Side-chain preferences of an antibody Fv against the acetolactate synthase small subunit

The target is the small, regulatory subunit of acetolactate synthase from a Planctomycetota bacterium. The site considered here is a mostly helical surface bearing both hydrophobic and charged side chains. No experiment underlies what follows: structures and binding outcomes alike are computed predictions.

Target sequence: MAKIVPVVKVQDFIGQDVVARDLMLISVTCPPEKRPEMMALIEMFNGKVVDIAQKIVMVEIAGPESKIEAFIDACRPYGIKSMVRTGTVAMARQTRTKTEE

Starting Fv: VH: EVQLQESGPSLVKPSQTLSLTCSVTGDSITNQFWSWIRKFPGNKLEYMGYIFSERYTYYHPSLKSRISITRDTSKNQYYLQLNSVTTEDTATYYCARRFGLYWGQGTSVTVSS VL: DIVLTQSPATLSVTPGDSVSLSCRASQSVSDSIHWYQQKSHESPRLLIKYASELNSGIPSRFSGSGSGTDFTLSINSVETEDFGMYFCQQPDPFSSTFGGGTKLEIK

A model of the two together, with the target as the first chain:
Amino acid sequence: MAKIVPVVKVQDFIGQDVVARDLMLISVTCPPEKRPEMMALIEMFNGKVVDIAQKIVMVEIAGPESKIEAFIDACRPYGIKSMVRTGTVAMARQTRTKTEE
Amino acid sequence: EVQLQESGPSLVKPSQTLSLTCSVTGDSITNQFWSWIRKFPGNKLEYMGYIFSERYTYYHPSLKSRISITRDTSKNQYYLQLNSVTTEDTATYYCARRFGLYWGQGTSVTVSS
Amino acid sequence: DIVLTQSPATLSVTPGDSVSLSCRASQSVSDSIHWYQQKSHESPRLLIKYASELNSGIPSRFSGSGSGTDFTLSINSVETEDFGMYFCQQPDPFSSTFGGGTKLEIK
């Protein structure tokens, strides 16, 4: 009677060394007088302007979560109109550290 | 858990250069704002500046002629250099991540003959 | 540079009192204001981030409000450990600044 039913577990890269990325689109209030500052921020983060209007700039940023969060922080003083993110995709590194699978 | 630790001299003579190191563990220093902040004896805080990358730094206008903030990504460290110090530069110096969401322990520096 | 003006400079209270501390920005910063407590010989302690977000581990008697130029830190029923300096900060990548501080002291 002592057979223990195997636990089937969905691995979520616990304890693994991974590459993880997220893609964000963010619309930020940006009147013309503040555009030079905003363009500098976008360049710092290797982002792309994907739409521009008289008082709004929409930016595409891709990268790890820490980069995404840093860009959001930098945009807060301007006023964030809207934001969407794909969510994180991840893949184990090919240069292997010991991990369980 | 990101951790920041300041190191450097506790005593510097006037006219010399103050050099401090911030050692960072728990995260890479790339793609982020890394700051130096100081607290004067009168309990006033001054935001000194940050480094984001070798091409993108910010320095407070009052310090711009004498301050340099640099980094070494291979050591996961960033640095403060403050030239031509006077007794008015006596303060506790902090490194900080994301403008102050994470702080180091601080290092006390006295500028005195 | 954005100037942050904190008032009052000193606030004397008895434990149990409820207090409000003001921070006013010279131009709009949306919700980009942080609040810190600093006691003698300690690193600043982050209380509130982005005007109203209570930082992890901070007692719920602390709260923040405001947007644009006028911001308030409130302490409901001050405790003896709450005495010390309080600072607001505007963490703008192009002009980050601190307010001059409010000293909260025992009456």

Numbering is sequential along each chain. Binder residues are marked heavy or light, and unmarked residues belong to the target. In the starting model, the heavy chain meets E43, M44, F45, K67, D73 and A74, while the light chain meets E37, L41, D73, A74, R76 and P77. Each variant is built on and compared with the reference, the best design so far, and its mutations are kept only if it improves on that design.

The form carrying heavy R97K and light S32D is predicted to grip the target far less tightly than the starting reference. Originally, heavy R97 grazes S66 and light S32 rests against R76 and P77. The variant yields no reliable bound structure, so the cause is unresolved, although a carboxylate at light 32 may be costly to shield from water.

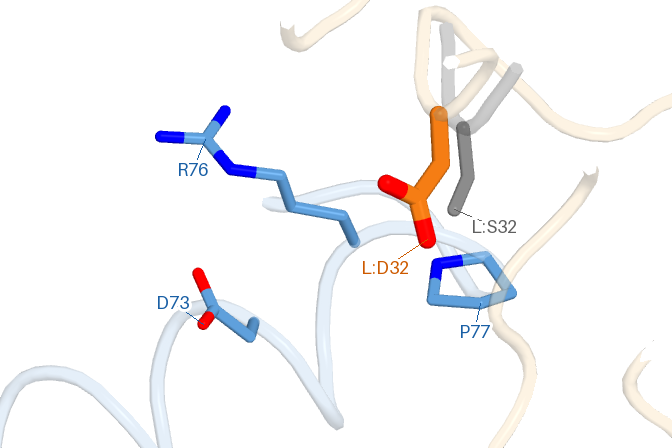
Light S32D beside D73, R76 and P77, with the old side chain in gray, the new one in orange and target residues in blue. The close-ups each come from a single predicted structure, whose polar contacts are dashed; the description keeps to bonds found in a majority of the models.

Introduced together, heavy Q32F and light F94Y give a predicted affinity that is severely compromised. In the reference, heavy Q32 only skims S66 and A70, whereas light F94 lies against E37 and L41. Both replacements add bulk, but without a dependable model of the complex, neither can be singled out.

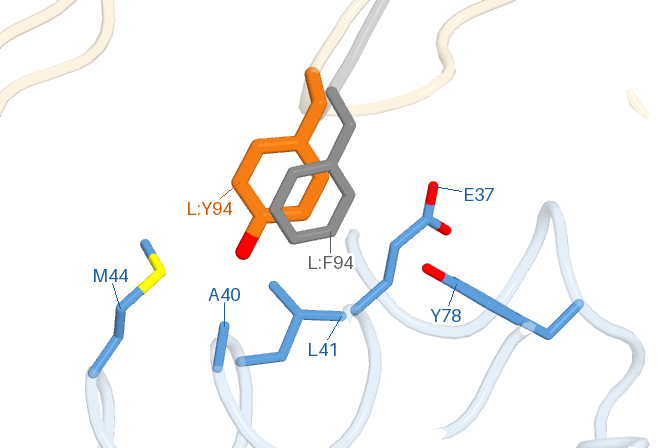
Light F94Y, superimposed on the reference pose, with E37, A40, L41, M44 and Y78.

Applied to the reference, light V29Y and light S30W disfavor binding in the prediction. The tryptophan keeps the serine's contact with P77, and the tyrosine trades marginal contact with R76 and P77 for a faint one with K34. Elsewhere, light D31 loses its salt bridge to R76 and light P93 leaves A74, suggesting that the larger rings shift how the light chain sits.

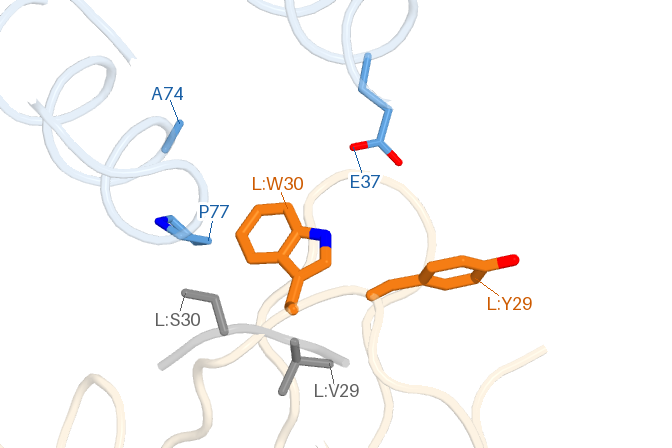
Light S30W and light V29Y with E37, A74 and P77, the old binder overlaid on the new pose.

For heavy F52L with light D31W, the computed result is a large regression from the reference. The mutations remove an aromatic ring from M44 and F45 and an acidic partner from R76. Either loss could matter, but the variant cannot be placed on the target with confidence.

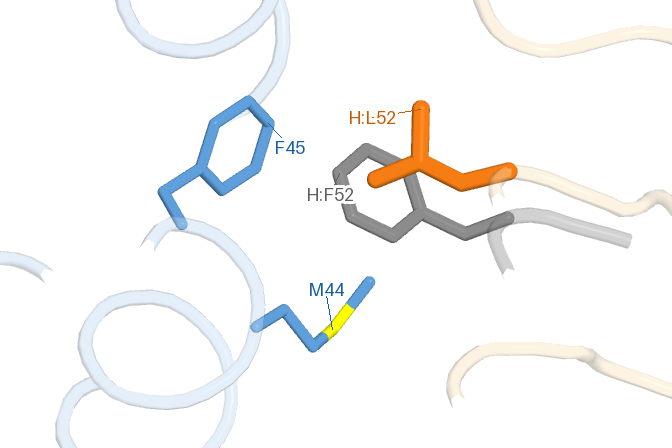
Heavy F52L, superimposed on the reference pose, with M44 and F45.

Against the target, the variant with heavy R98Y and light Y50A is predicted to perform far worse than the reference. Both original residues engage D73, the arginine by a salt bridge and the tyrosine by a hydrogen bond, and light Y50 also leans on R76. No trustworthy pose emerges, though depriving D73 of these partners is a plausible cause.

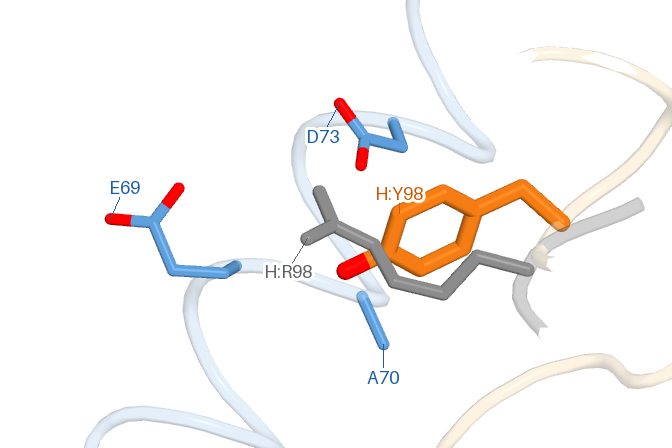
Heavy R98Y with E69, A70 and D73.

The form carrying light S30N and light D92F is predicted to grip the target more tightly, and it becomes the reference. Where the serine simply rests on P77, the asparagine hydrogen-bonds to its backbone. The phenylalanine replaces an aspartate that hardly reaches P77 and covers both P77 and Y78, while light P93 also gains contact with Y78. An amide for the backbone and a nonpolar ring for the target's rings seem well matched, but their contributions cannot be separated.

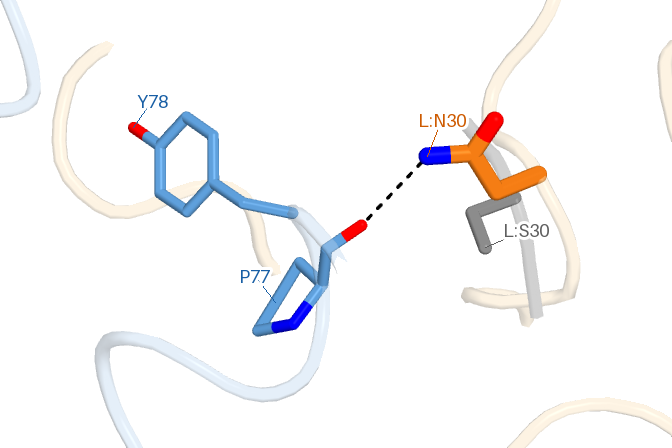
Light S30N with P77 and Y78, the old binder overlaid on the new pose.

Introduced into this new reference, light Y50L and light F94Y give a sharply reduced modelled affinity. The leucine still meets R76, but light E53 loses its salt bridge there. Light F94 spans E37, A40, L41 and M44 in the reference, whereas the tyrosine keeps only E37 and L41, perhaps because its hydroxyl suits this largely nonpolar patch poorly. A new contact between heavy F33 and A70 does not compensate.

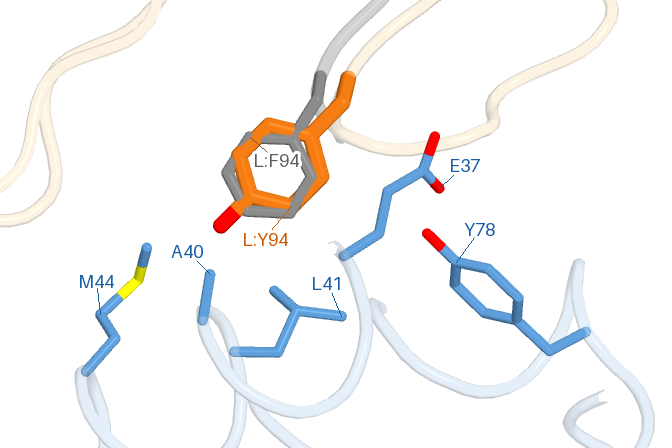
Light F94Y with E37, A40, L41, M44 and Y78.

Applied to the reference, light D31R and light Y50N are expected to disfavor binding. Light D31 only brushes R76 in this reference, and the arginine finds no stable contact, possibly because like charges repel. The asparagine retains little of the tyrosine's packing against R76, and the salt bridge from light E53 again disappears. Light P93 and light F94 also withdraw from L41 and A40, respectively.

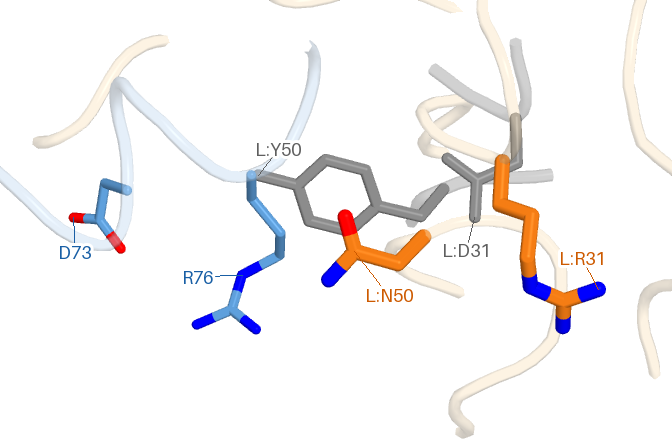
Light Y50N and light D31R with D73 and R76.

For light S32A with light E53R, the prediction is essentially no change, so the reference stands. The alanine touches R76 as well as P77, light N30 gains a hydrogen bond to the Y78 backbone, and light P91 settles against P77. The arginine, however, replaces a salt bridge to R76 with a nearby positive charge. Favorable and unfavorable effects may be cancelling.

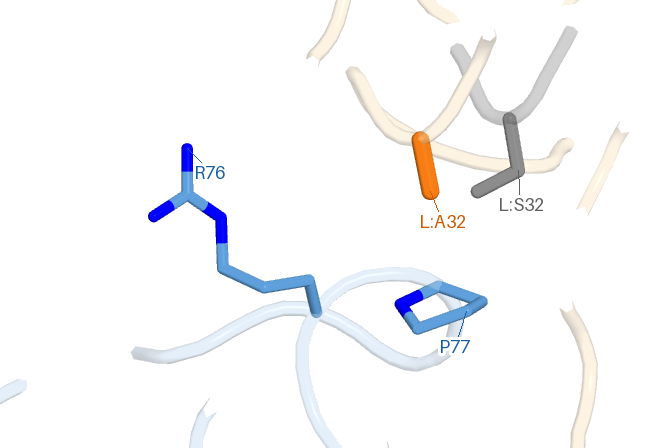
Light S32A with R76 and P77.

The variant with light S32R and light Y50F performs far worse than the reference in the computation. The original residues lie against P77 and R76, respectively, and no credible pose shows where their replacements go. A long cation near R76 could bring crowding and repulsion, although the missing tyrosine hydroxyl may also count.

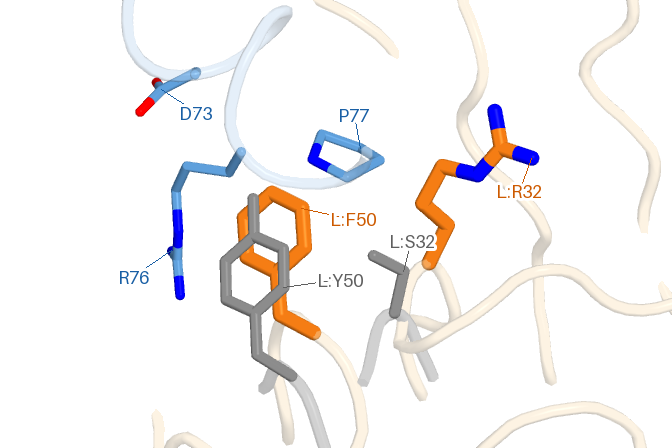
Light Y50F and light S32R with D73, R76 and P77.

The form carrying heavy F52T and heavy R98Y is predicted to hold the target much less tightly. The threonine keeps M44 but loses F45, and the tyrosine gives up the salt bridge to D73 without finding a lasting contact. Heavy N31 moves from K67 to S66, heavy E54 reaches F45, and heavy F33 leaves A74. This rearrangement apparently cannot replace the aromatic cover and charge pairing.

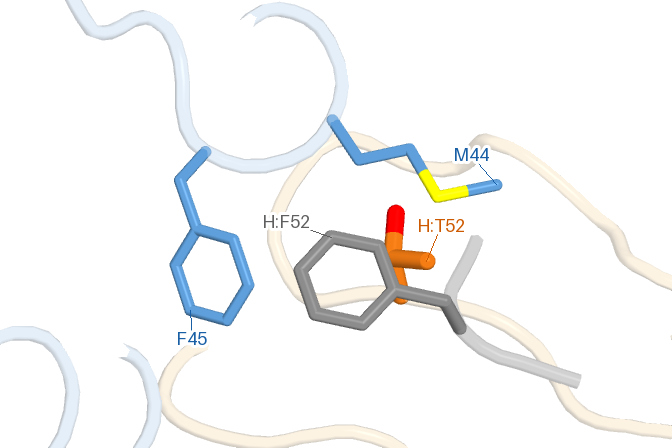
Heavy F52T with M44 and F45.

Introduced into the binder, light F92Y and light F94D give a greatly weakened predicted affinity. The tyrosine stays on P77 and hydrogen-bonds to its backbone, but relinquishes Y78. The aspartate holds none of the phenylalanine's contacts, and light P93 loses L41 and Y78. A short carboxylate is probably ill suited to a hydrophobic patch bordered by the acidic E37.

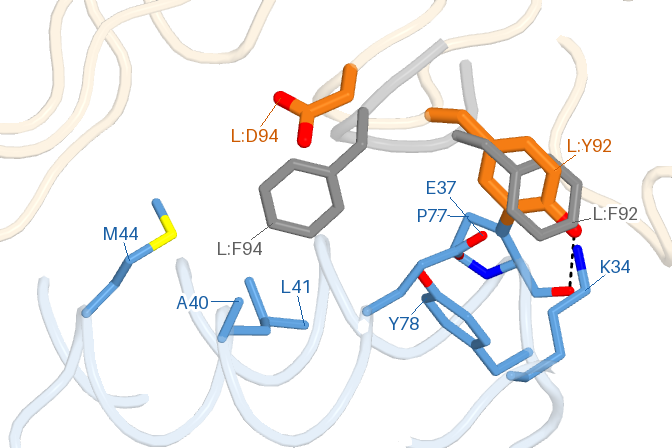
Light F92Y and light F94D with K34, E37, A40, L41, M44, P77 and Y78.

Applied to the reference, light N30D and light F94S strongly disfavor modelled binding. The bound arrangement is too uncertain to supply an explanation. On chemical grounds, aspartate cannot donate the asparagine's hydrogen bond to the P77 backbone, and serine is probably too small to span the patch from E37 to M44.

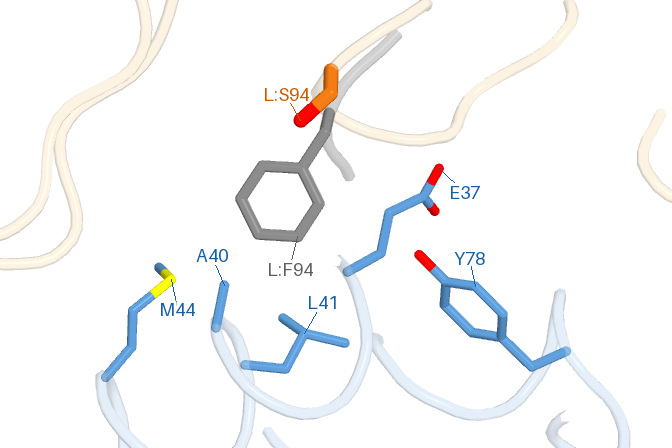
Light F94S, superimposed on the reference pose, with E37, A40, L41, M44 and Y78.

For light N30Y with light P91T, the prediction is a steep regression. The tyrosine lies against P77 and G79 but forfeits the backbone hydrogen bond, and the threonine loses the proline's slight contact with P77. Light P93 also leaves Y78 and light F94 leaves A40, which may reflect a shift in the light CDR3 loop.

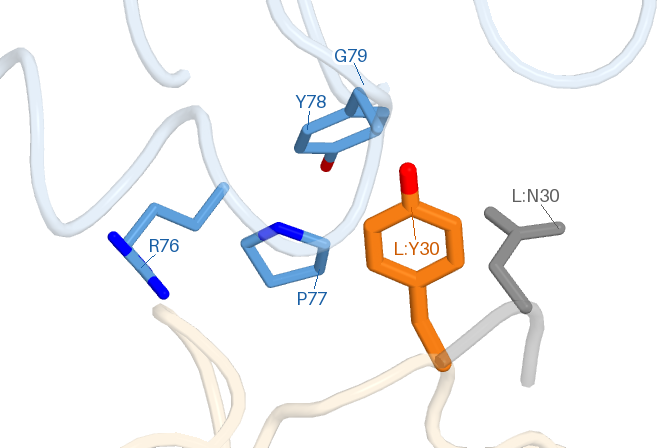
Light N30Y with R76, P77, Y78 and G79.

Against the target, the variant with light P91L and light F94K is predicted to perform worse than the reference. The leucine, like the proline, only grazes P77. The lysine keeps E37 but abandons A40, L41 and M44, and light P93 also loses L41. Reduced hydrophobic coverage is a likely reason, though neither mutation is tested alone.

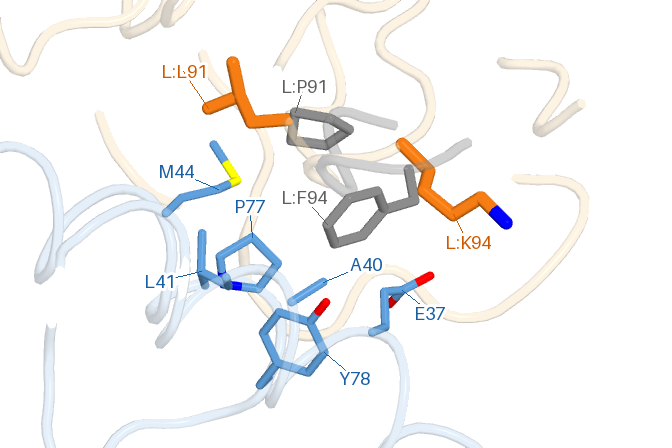
Light F94K and light P91L with E37, A40, L41, M44, P77 and Y78.

The form carrying light S32A and light P91L is predicted to grip the target more tightly, and it becomes the reference. The alanine adds R76 to the serine's contact with P77, light N30 closes onto P77 and gains a hydrogen bond to the Y78 backbone, and heavy Y50 meets M44. The R76 and Y78 gains also accompany the earlier light S32A variant, suggesting that alanine helps seat this loop. The leucine still scarcely reaches P77, so contacts do not explain its role.

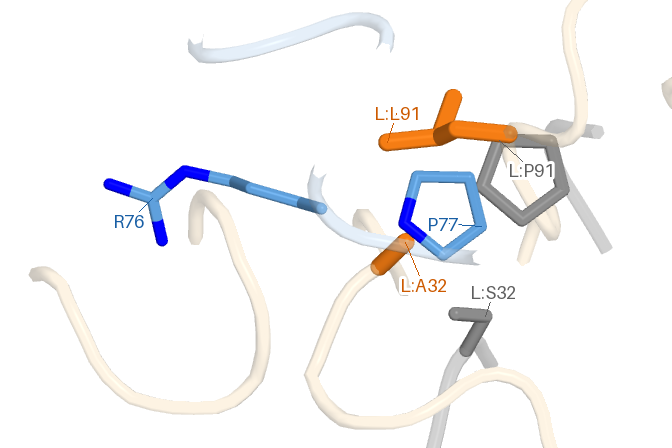
Light S32A and light P91L with R76 and P77.

This design is the best overall and is predicted to bind far better than the starting Fv. It carries light S30N, light S32A, light P91L and light D92F, with the heavy chain unchanged.

Final Fv: VH: EVQLQESGPSLVKPSQTLSLTCSVTGDSITNQFWSWIRKFPGNKLEYMGYIFSERYTYYHPSLKSRISITRDTSKNQYYLQLNSVTTEDTATYYCARRFGLYWGQGTSVTVSS VL: DIVLTQSPATLSVTPGDSVSLSCRASQSVNDAIHWYQQKSHESPRLLIKYASELNSGIPSRFSGSGSGTDFTLSINSVETEDFGMYFCQQLFPFSSTFGGGTKLEIK

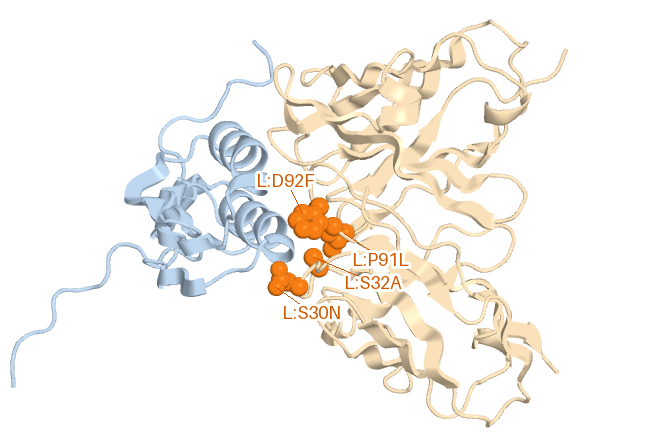
The final complex, with the target in pale blue, the binder in pale orange and side chains that differ from the start as orange spheres.

The predictions favor aromatic cover over the target's nonpolar surface: heavy F33, heavy F52 and heavy Y56 around M44, light F94 across E37, A40, L41 and M44, and light F92 on P77 and Y78, with light P93 between L41 and Y78. Near P77, they favor an amide at light 30 to bond with the target backbone and a small residue at light 32, best seen as alanine paired with leucine at light 91. The target's charges are met by heavy R55 at E43, heavy R98 at D73, and light D31 and light E53 at R76, with light Y50 spanning D73 and R76.

Because every mutation is tested in a pair, the cautions remain inferences. The predictions argue against polar or charged replacements of light F94, even tyrosine, and against replacing light Y50, heavy F52 or heavy R98. They likewise discourage large rings or an acid at light 30, either charge at light 32, and positive side chains facing R76.